Fitting a helical minibinder to ZapC

The cell division protein ZapC of Enterobacterales presents a mixed chemical problem. At the site considered here, a methionine, a tryptophan and two prolines lie among lysines and an arginine. A binder must cover nonpolar surface while accommodating nearby charges and the polar backbone of a loop.

Target sequence: MNLKPDDCWQWHYDSEHDSVMLDFNDGSSFTSQFPSKMLIPDAFSSHPFCVEDATLFEQFAESCHQAPLDETQSRQLIINGLIAYRFLKPQMPKSWHFITRRQAIQPEVGEMVLTELTSNNEQALLMVVETNQQASLCVVAQPELLLNSGKSLYLGDAIKIMNDRLAAWQPEHVLVLEKVG

Starting binder sequence: QNFKEVEKIHEEIPEMLEKGASVESIYQFAKSHADKEIMLQFLKEMKVYYEDEGMKDQAAEVEILIILLQ

In silico complex, binder last:
């Protein structure tokens, strides 16, 4: 990731786009994909890009290096992940789409995790942006996640999911083992 | 299973919670669209939401409903 956090970066709300924006040093901006109705009231004010934002940015960037994401996808995932962490209203879990596992994991912030749909057993990659003992707020870490209902979530979209629907994910370079059997 | 009806429930409940709807009113709304198994899952998800928001009385009410429905 070539983009590096800077204390001159700023969050603001843009009424024309109806979106939270992250402003960079060079005058360019990133536009959030979250609808304004999903955002807490504080999202509609300007804020400095703080030390906590920068810390999370670096954690998410490190995870993106290990995932099958290009630079454009990584930028989108990281920044929408920060917006989800900082500005999203409390979410109710949507765990009914996904297979319940016998043992819940306890993921860490920034961790890439897998979930599996009950309807077709397809796996999806998520990045954890906030977690507690029972559930995690995640952002979709692949181009599309087609839910059982026929609704799709896209890269950077948020979903809260109970931890017993999640499984550990290993980067492909760690999983390259030939089976003997 | 009618996953579109369940998705509609998930879209409506956040607005109900924001408006301060009671646990009972949300329960009755969800019950009209879901069978027992889906209902138990919604109640567990509601309990997590209330606990995360520090709404202990509502979380306790939901726990009672989970026990009664099982």
């Amino acid at each position: 990731m070539n983009l590096k956090p800077d204390d001159c970066w700023q969050w603001h709300y843009d009424s024309e786009h109806d979106s939270v924006m992250l402003d960079f040093n060079d005058g360019s901006s990133f536009t959030s994909q979250f609808p304004s109705k999903m955002l807490i009231p504080d999202a509609f004010s300007s804020h400095p890009f703080c030390v906590e934002d920068a810390t999370l940015f670096e954690q998410f960037a490190e995870s993106c290096h290990q995932a099958p994401l290009d630079e454009t996808q990584s930028r989108q995932l990281i920044i929408n992940g920060l917006i989800a962490y900082r500005f999203l209203k409390p979410q109710m879990p949507k765990s009914w789409h996904f297979i319940t596992r016998r043992q819940a994991i306890q993921p860490e912030v920034g961790e890439m995790v897998l979930t599996e749909l009950t309807s077709n057993n397809e796996q999806a990659l998520l990045m954890v942006v906030e977690t507690n003992q029972q559930a995690s707020l995640c952002v979709v870490a692949q181009p599309e996640l087609l839910l059982n209902s026929g609704k799709s979530l896209y890269l950077g979209d948020a979903i809260k999911i109970m931890n017993d629907r999640l499984a550990a994910w290993q980067p492909e370079h760690v999983l390259v083992l030939e089976k003997v059997g | 299973q009618n996953f579109k009806e369940v998705e509609k429930i998930h879209e409506e409940i956040p607005e109900m919670l924001e408006k301060g709807a009671s646990v009972e009113s949300i329960y009755q709304f969800a019950k009209s669209h879901a069978d027992k198994e889906i209902m138990l899952q919604f109640l567990k998800e509601m309990k997590v939401y209330y606990e995360d928001e520090g709404m202990k009385d509502q979380a306790a009410e939901v726990e009672i409903l989970i026990i009664l429905l099982q």

The binder has 70 residues. Its first helix meets ZapC Trp96 and Lys151, its third lies along the ZapC loop from Pro90 to Pro93, and both touch ZapC Met92. All structures and binding changes here are computer predictions, not measurements. Each design makes one or more swaps in the working design, the best binder so far, and is compared with it.

Together, p.Glu7Asp, p.Glu51Asp, p.Asp52Lys and p.Glu53Phe probably impair binding greatly. In the starting binder, Glu7 pairs with ZapC Lys94 and Lys151, Glu51 hydrogen-bonds to ZapC Gln134, Asp52 pairs with ZapC Lys160, and Glu53 rests on ZapC Pro90. The variant has no reliable placement. Putting lysine opposite lysine may contribute, but the four swaps cannot be separated.

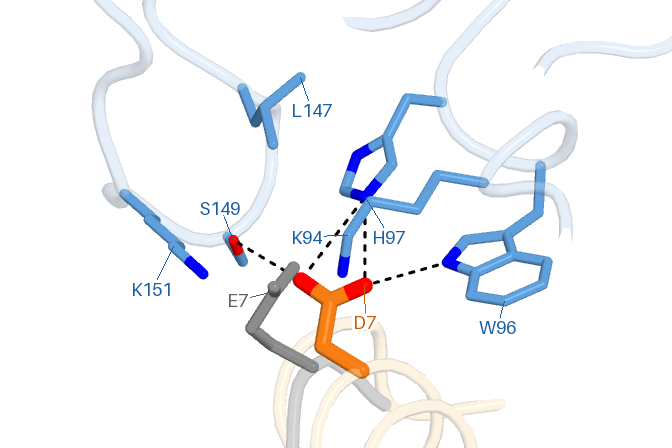
The p.Glu7Asp swap near ZapC Lys94, Trp96, His97 and Lys151, with the old side chain gray, the new one orange and target residues blue. In every panel, a dashed line is a polar contact in that particular model; a bond that most other predictions lack is treated as absent in the text.

Next, p.Glu51Asp alone gives a much worse predicted binder. Aspartate keeps the charge but is one methylene shorter, and the third helix's hydrogen bond to ZapC Gln134 disappears. Binder Glu7 and Glu18 also lose salt bridges to ZapC Lys94 and Lys89, suggesting that the shorter reach unsettles more than one contact.

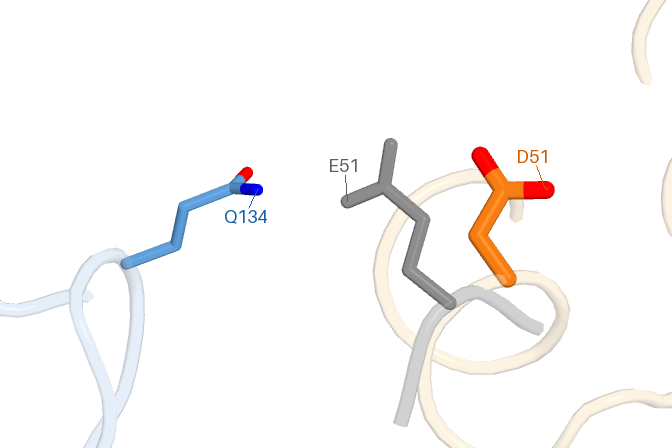
The p.Glu51Asp swap beside ZapC Gln134.

The expected effect on affinity of p.Val6Ala, p.Tyr49Ser, p.Glu51Val and p.Asp52Glu is detrimental. The binder adopts a different pose. Its Ala6 leaves ZapC Trp96, and its Ser49 touches only Met92 of the three ZapC loop residues that tyrosine covered. Positions 51 and 52 lose their polar partners. Reduced nonpolar coverage is one plausible cause among several.

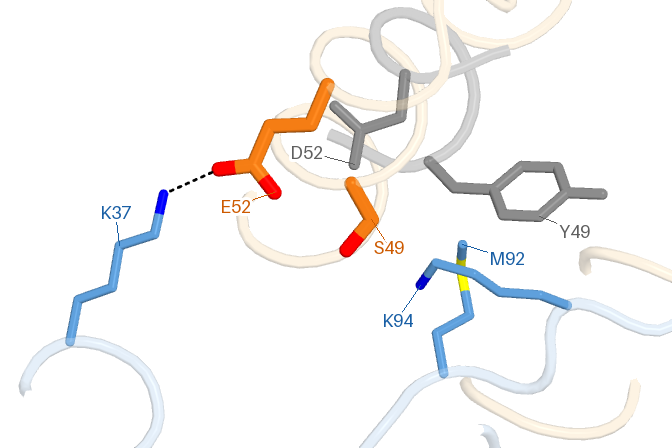
The p.Tyr49Ser and p.Asp52Glu swaps with ZapC Lys37, Met92 and Lys94, the old binder laid onto the new pose.

If p.Val6Ile, p.Lys36Pro, p.Tyr49Trp and p.Glu53Ala are made, binding is predicted to be better. Binder Trp49 covers ZapC Pro90, Gln91 and Met92 as tyrosine did, and adds a hydrogen bond to the Pro90 backbone. An indole suits such a loop, offering both a broad face and an NH donor. Binder Ile6 stays against ZapC Trp96, Ala53 only grazes ZapC Pro90, and position 36 remains off the interface. No single swap can take the credit, and all four enter the working design.

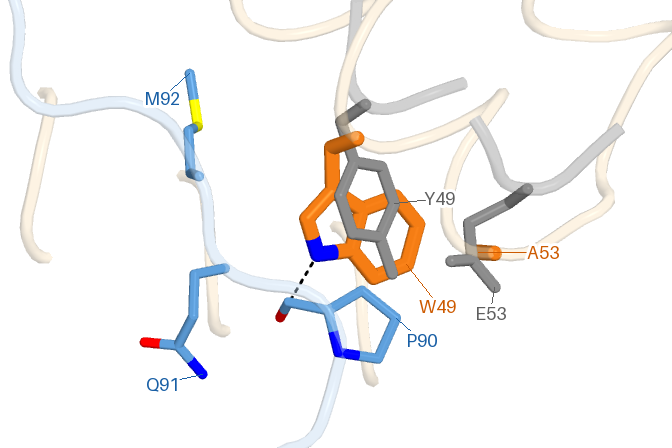
The p.Tyr49Trp and p.Glu53Ala swaps against ZapC Pro90, Gln91 and Met92.

The mutant p.Phe3Tyr is classified as affinity-neutral in the prediction. This first-helix ring still lies against ZapC Trp96 and Asn148, and its new hydroxyl bonds to ZapC Thr118. The bond may only repay the cost of taking the hydroxyl out of water. Phe3 stays.

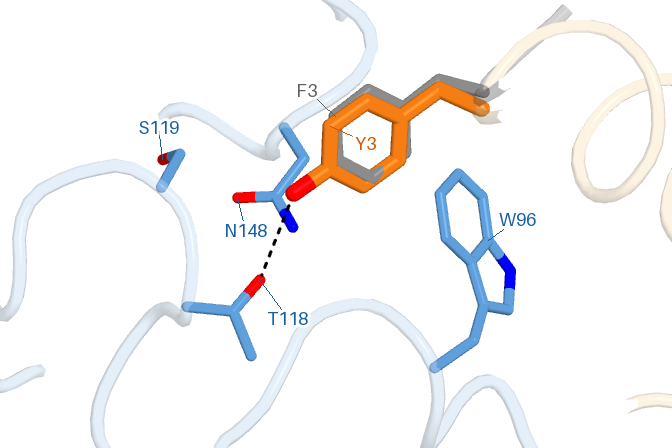
The p.Phe3Tyr swap among ZapC Trp96, Thr118, Ser119 and Asn148.

The set p.Glu18Lys, p.Glu45Phe, p.Val48Asn and p.Glu51Gln probably weakens binding severely, and yields no dependable pose. In the working design, Glu45 lies across ZapC Met92 and Pro93 and bonds to the Ser95 backbone, while Val48 fits against ZapC Pro93, Ala135 and Met162. Phenylalanine cannot make that bond, and asparagine puts a polar group on a nonpolar patch, so either could be costly. Binder Glu18 and Glu51 had only marginal contacts.

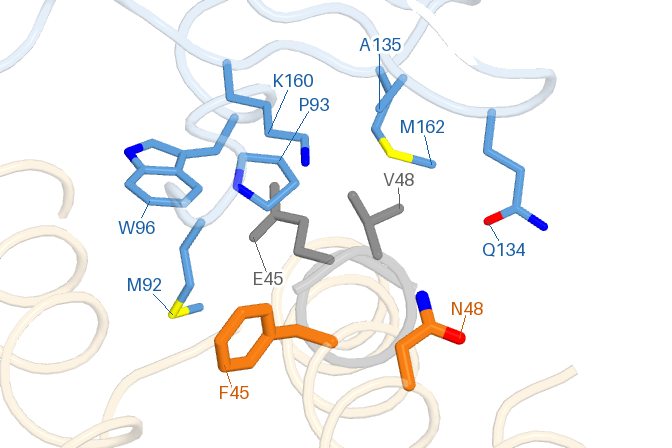
The p.Glu45Phe and p.Val48Asn swaps near ZapC Met92, Pro93, Ala135 and Met162.

With p.Phe42Leu, the prediction is a better binder. Both side chains merely brush ZapC Met92 from the third helix, so the contacts do not explain the gain. The smaller leucine may settle more easily between the binder's helices. It joins the working design.

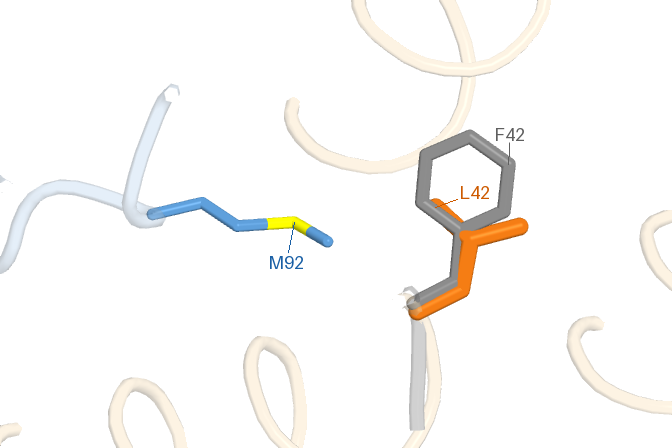
The p.Phe42Leu swap beside ZapC Met92.

No effect on affinity is expected from p.Glu61Gln. This fourth-helix position has no lasting contact with ZapC in either form, so its charge presumably matters little. Glu61 is retained.

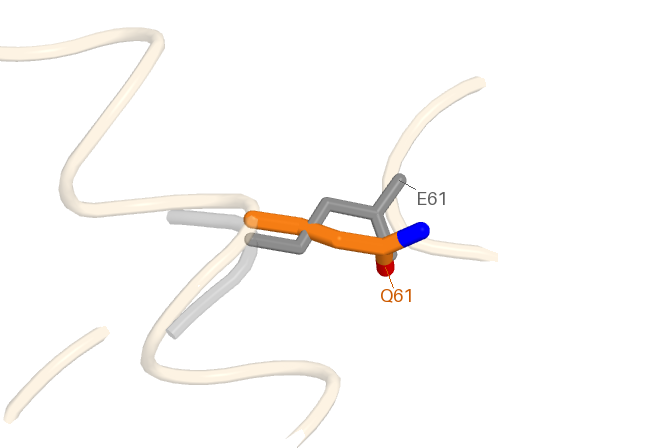
The p.Glu61Gln swap, with no target residue near enough to draw.

If p.Gln41Phe is made, binding is predicted to be poorer. The third-helix glutamine lightly touches ZapC Ser95, Met162 and Arg165, whereas phenylalanine only skims Arg165. A ring unable to form ordinary hydrogen bonds seems ill suited to this partly polar edge, and the swap is dropped.

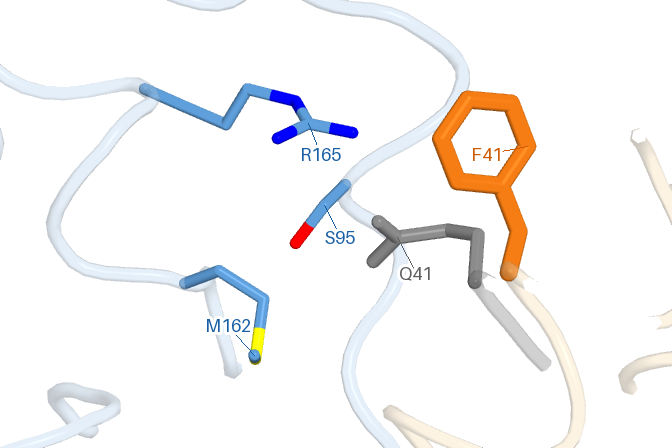
The p.Gln41Phe swap near ZapC Ser95, Met162 and Arg165.

The mutant p.Ala53Arg is computed to be strongly affinity-reducing. Where alanine hardly met ZapC Pro90, arginine lies against it and bonds to its backbone. Meanwhile, binder Trp49 loses its own bond to that backbone and its contact with ZapC Pro90 and Gln91. The arginine appears to displace a more valuable neighbor, showing why a new contact must be weighed against those it costs. Ala53 stays.

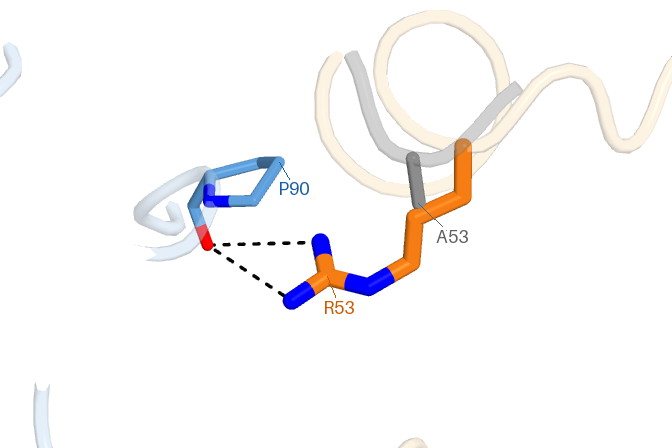
The p.Ala53Arg swap at ZapC Pro90.

The swap p.Glu11Asp probably makes no difference to binding. The shorter acid gives up the first-helix residue's salt bridge to ZapC Lys151. Exposed ion pairs are often worth little because water solvates both partners well, which may be the case here. Glu11 is kept.

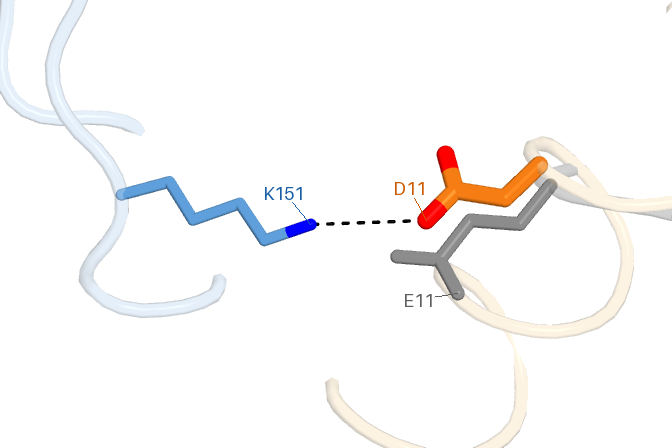
The p.Glu11Asp swap near ZapC Lys151.

Combining p.Glu7Asp, p.Glu45Tyr, p.Trp49His and p.Asp52Gly gives a far worse predicted binder, with no trustworthy placement. Binder Glu7 had touched ZapC Trp96 and Ser149, Glu45 and Trp49 had each bonded to the target's backbone, and Asp52 had paired with ZapC Lys160. Histidine offers less surface than tryptophan, and glycine both removes a charge and tends to loosen a helix. The individual costs are unknown.

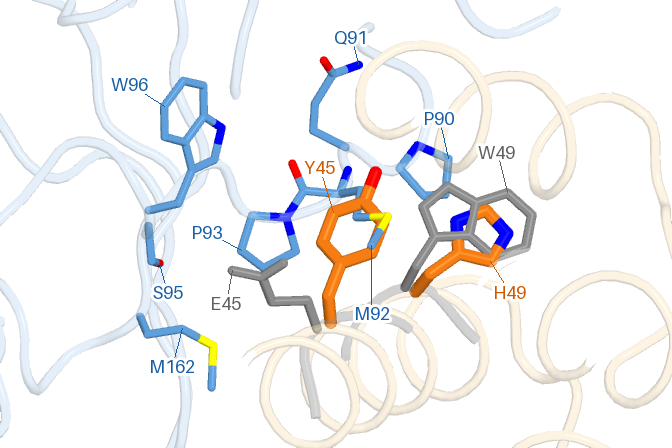
The p.Glu45Tyr and p.Trp49His swaps, laid onto the earlier design's pose, with ZapC Pro90 to Pro93, Ser95 and Trp96.

The predicted effect on affinity of p.Trp49Ala is highly detrimental. Alanine touches ZapC Met92 and Pro93 but abandons Pro90, Gln91 and the backbone hydrogen bond. Binder Ile13 and Glu45 also slip off ZapC Met92. This isolated swap supports reading Trp49 as an anchor for the surrounding interface, and the tryptophan remains.

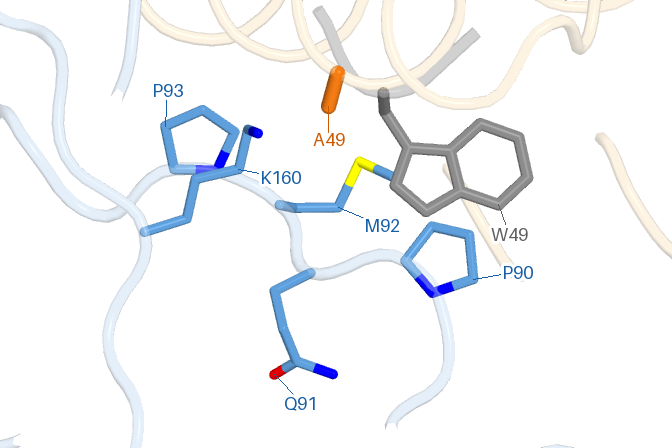
The p.Trp49Ala swap with ZapC Pro90, Gln91, Met92, Pro93 and Lys160.

If p.Glu12Arg is made, binding is expected to be comparable. Although it sits in the first helix, this position engages ZapC with neither side chain, which probably explains why charge reversal is tolerated. The working design is unchanged.

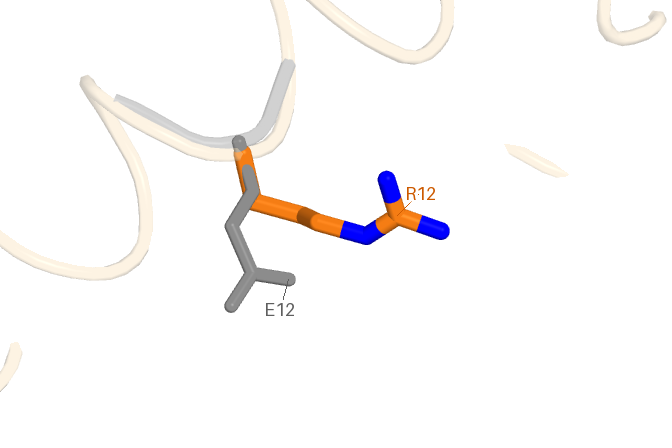
The p.Glu12Arg swap, with no target residue close enough to show.

The mutant p.Pro14Val is classified as affinity-enhancing in the prediction. Both residues contact ZapC Met92, but valine restores a backbone NH within the first helix, perhaps letting it sit more favorably. Binder Phe3 and Lys4 gain contact with ZapC Ser149, and binder His10 trades a hydrogen bond to ZapC Trp96 for one to the Met92 backbone. Val14 is carried forward.

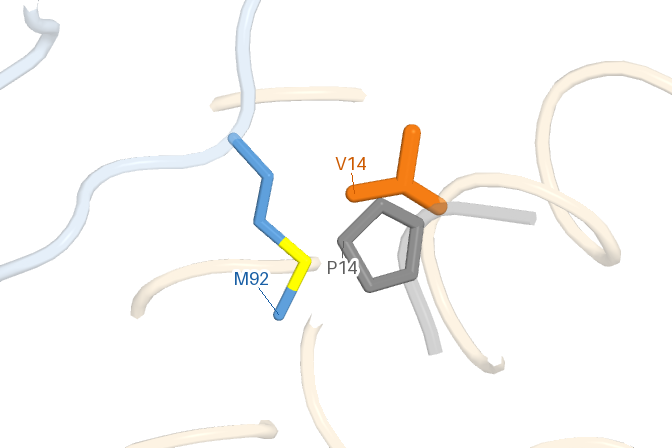
The p.Pro14Val swap against ZapC Met92.

The swap p.Gln41Glu probably leaves binding about the same. Binder Gln41 now hydrogen-bonds to ZapC Arg165, and glutamate turns this into a salt bridge. Set beside the phenylalanine result, this suggests that polarity matters here more than charge. Gln41 stays.

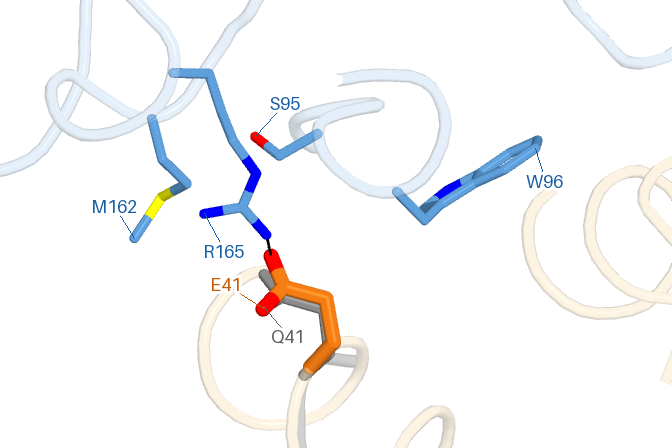
The p.Gln41Glu swap near ZapC Ser95, Trp96, Met162 and Arg165.

For p.His33Leu, the prediction is no appreciable change in binding. Neither residue reaches ZapC from the second helix. Binder Leu42 loses its contact with ZapC Met92 at no evident cost, and the swap is not adopted.

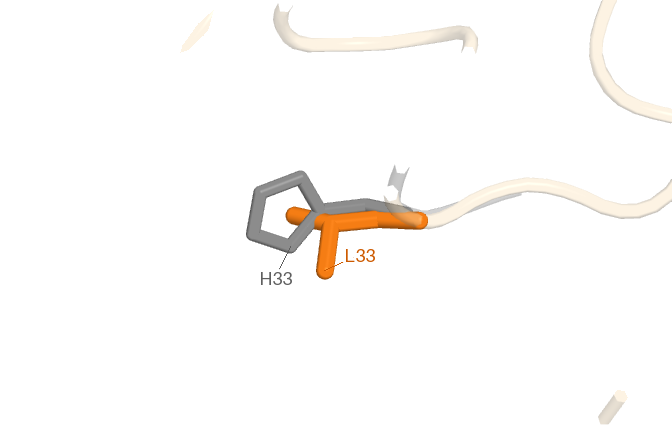
The p.His33Leu swap, with no target residue within drawing distance.

The best design overall carries p.Val6Ile, p.Pro14Val, p.Lys36Pro, p.Phe42Leu, p.Tyr49Trp and p.Glu53Ala. It is predicted to bind far better than the starting binder, and its interface is modelled with confidence.

Final binder sequence: QNFKEIEKIHEEIVEMLEKGASVESIYQFAKSHADPEIMLQLLKEMKVWYEDAGMKDQAAEVEILIILLQ

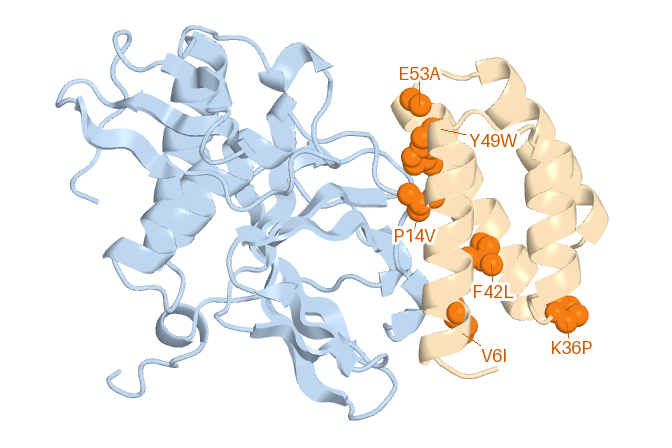
The final complex, with ZapC pale blue, the binder pale orange and side chains that differ from the start as orange spheres.

The predictions favor a binder that surrounds ZapC Met92 with nonpolar surface and hydrogen-bonds to the nearby backbone. On the third helix, this means tryptophan at 49 over the loop, a small neighbor at 53, and leucine rather than phenylalanine at 42. Val48 covers ZapC Pro93, Ala135 and Met162, and Glu45 reaches ZapC Ser95, though neither was varied alone. On the first helix, an aromatic ring at 3, Ile6 and His10 meet ZapC Trp96, while Ile13 and Val14 meet ZapC Met92.

At the rim, the predictions favor a polar binder residue at 41 facing ZapC Arg165, and the best design keeps Glu7 and Asp52 opposite ZapC Lys151 and Lys160. Binder positions 11, 12, 33 and 61 tolerate the swaps tried. The choices to avoid are cutting down the ring at 49, crowding it with arginine at 53, placing phenylalanine at 41, leaving proline at 14, and shortening Glu51, which proved sensitive in the starting binder even though it makes no steady contact in the final one.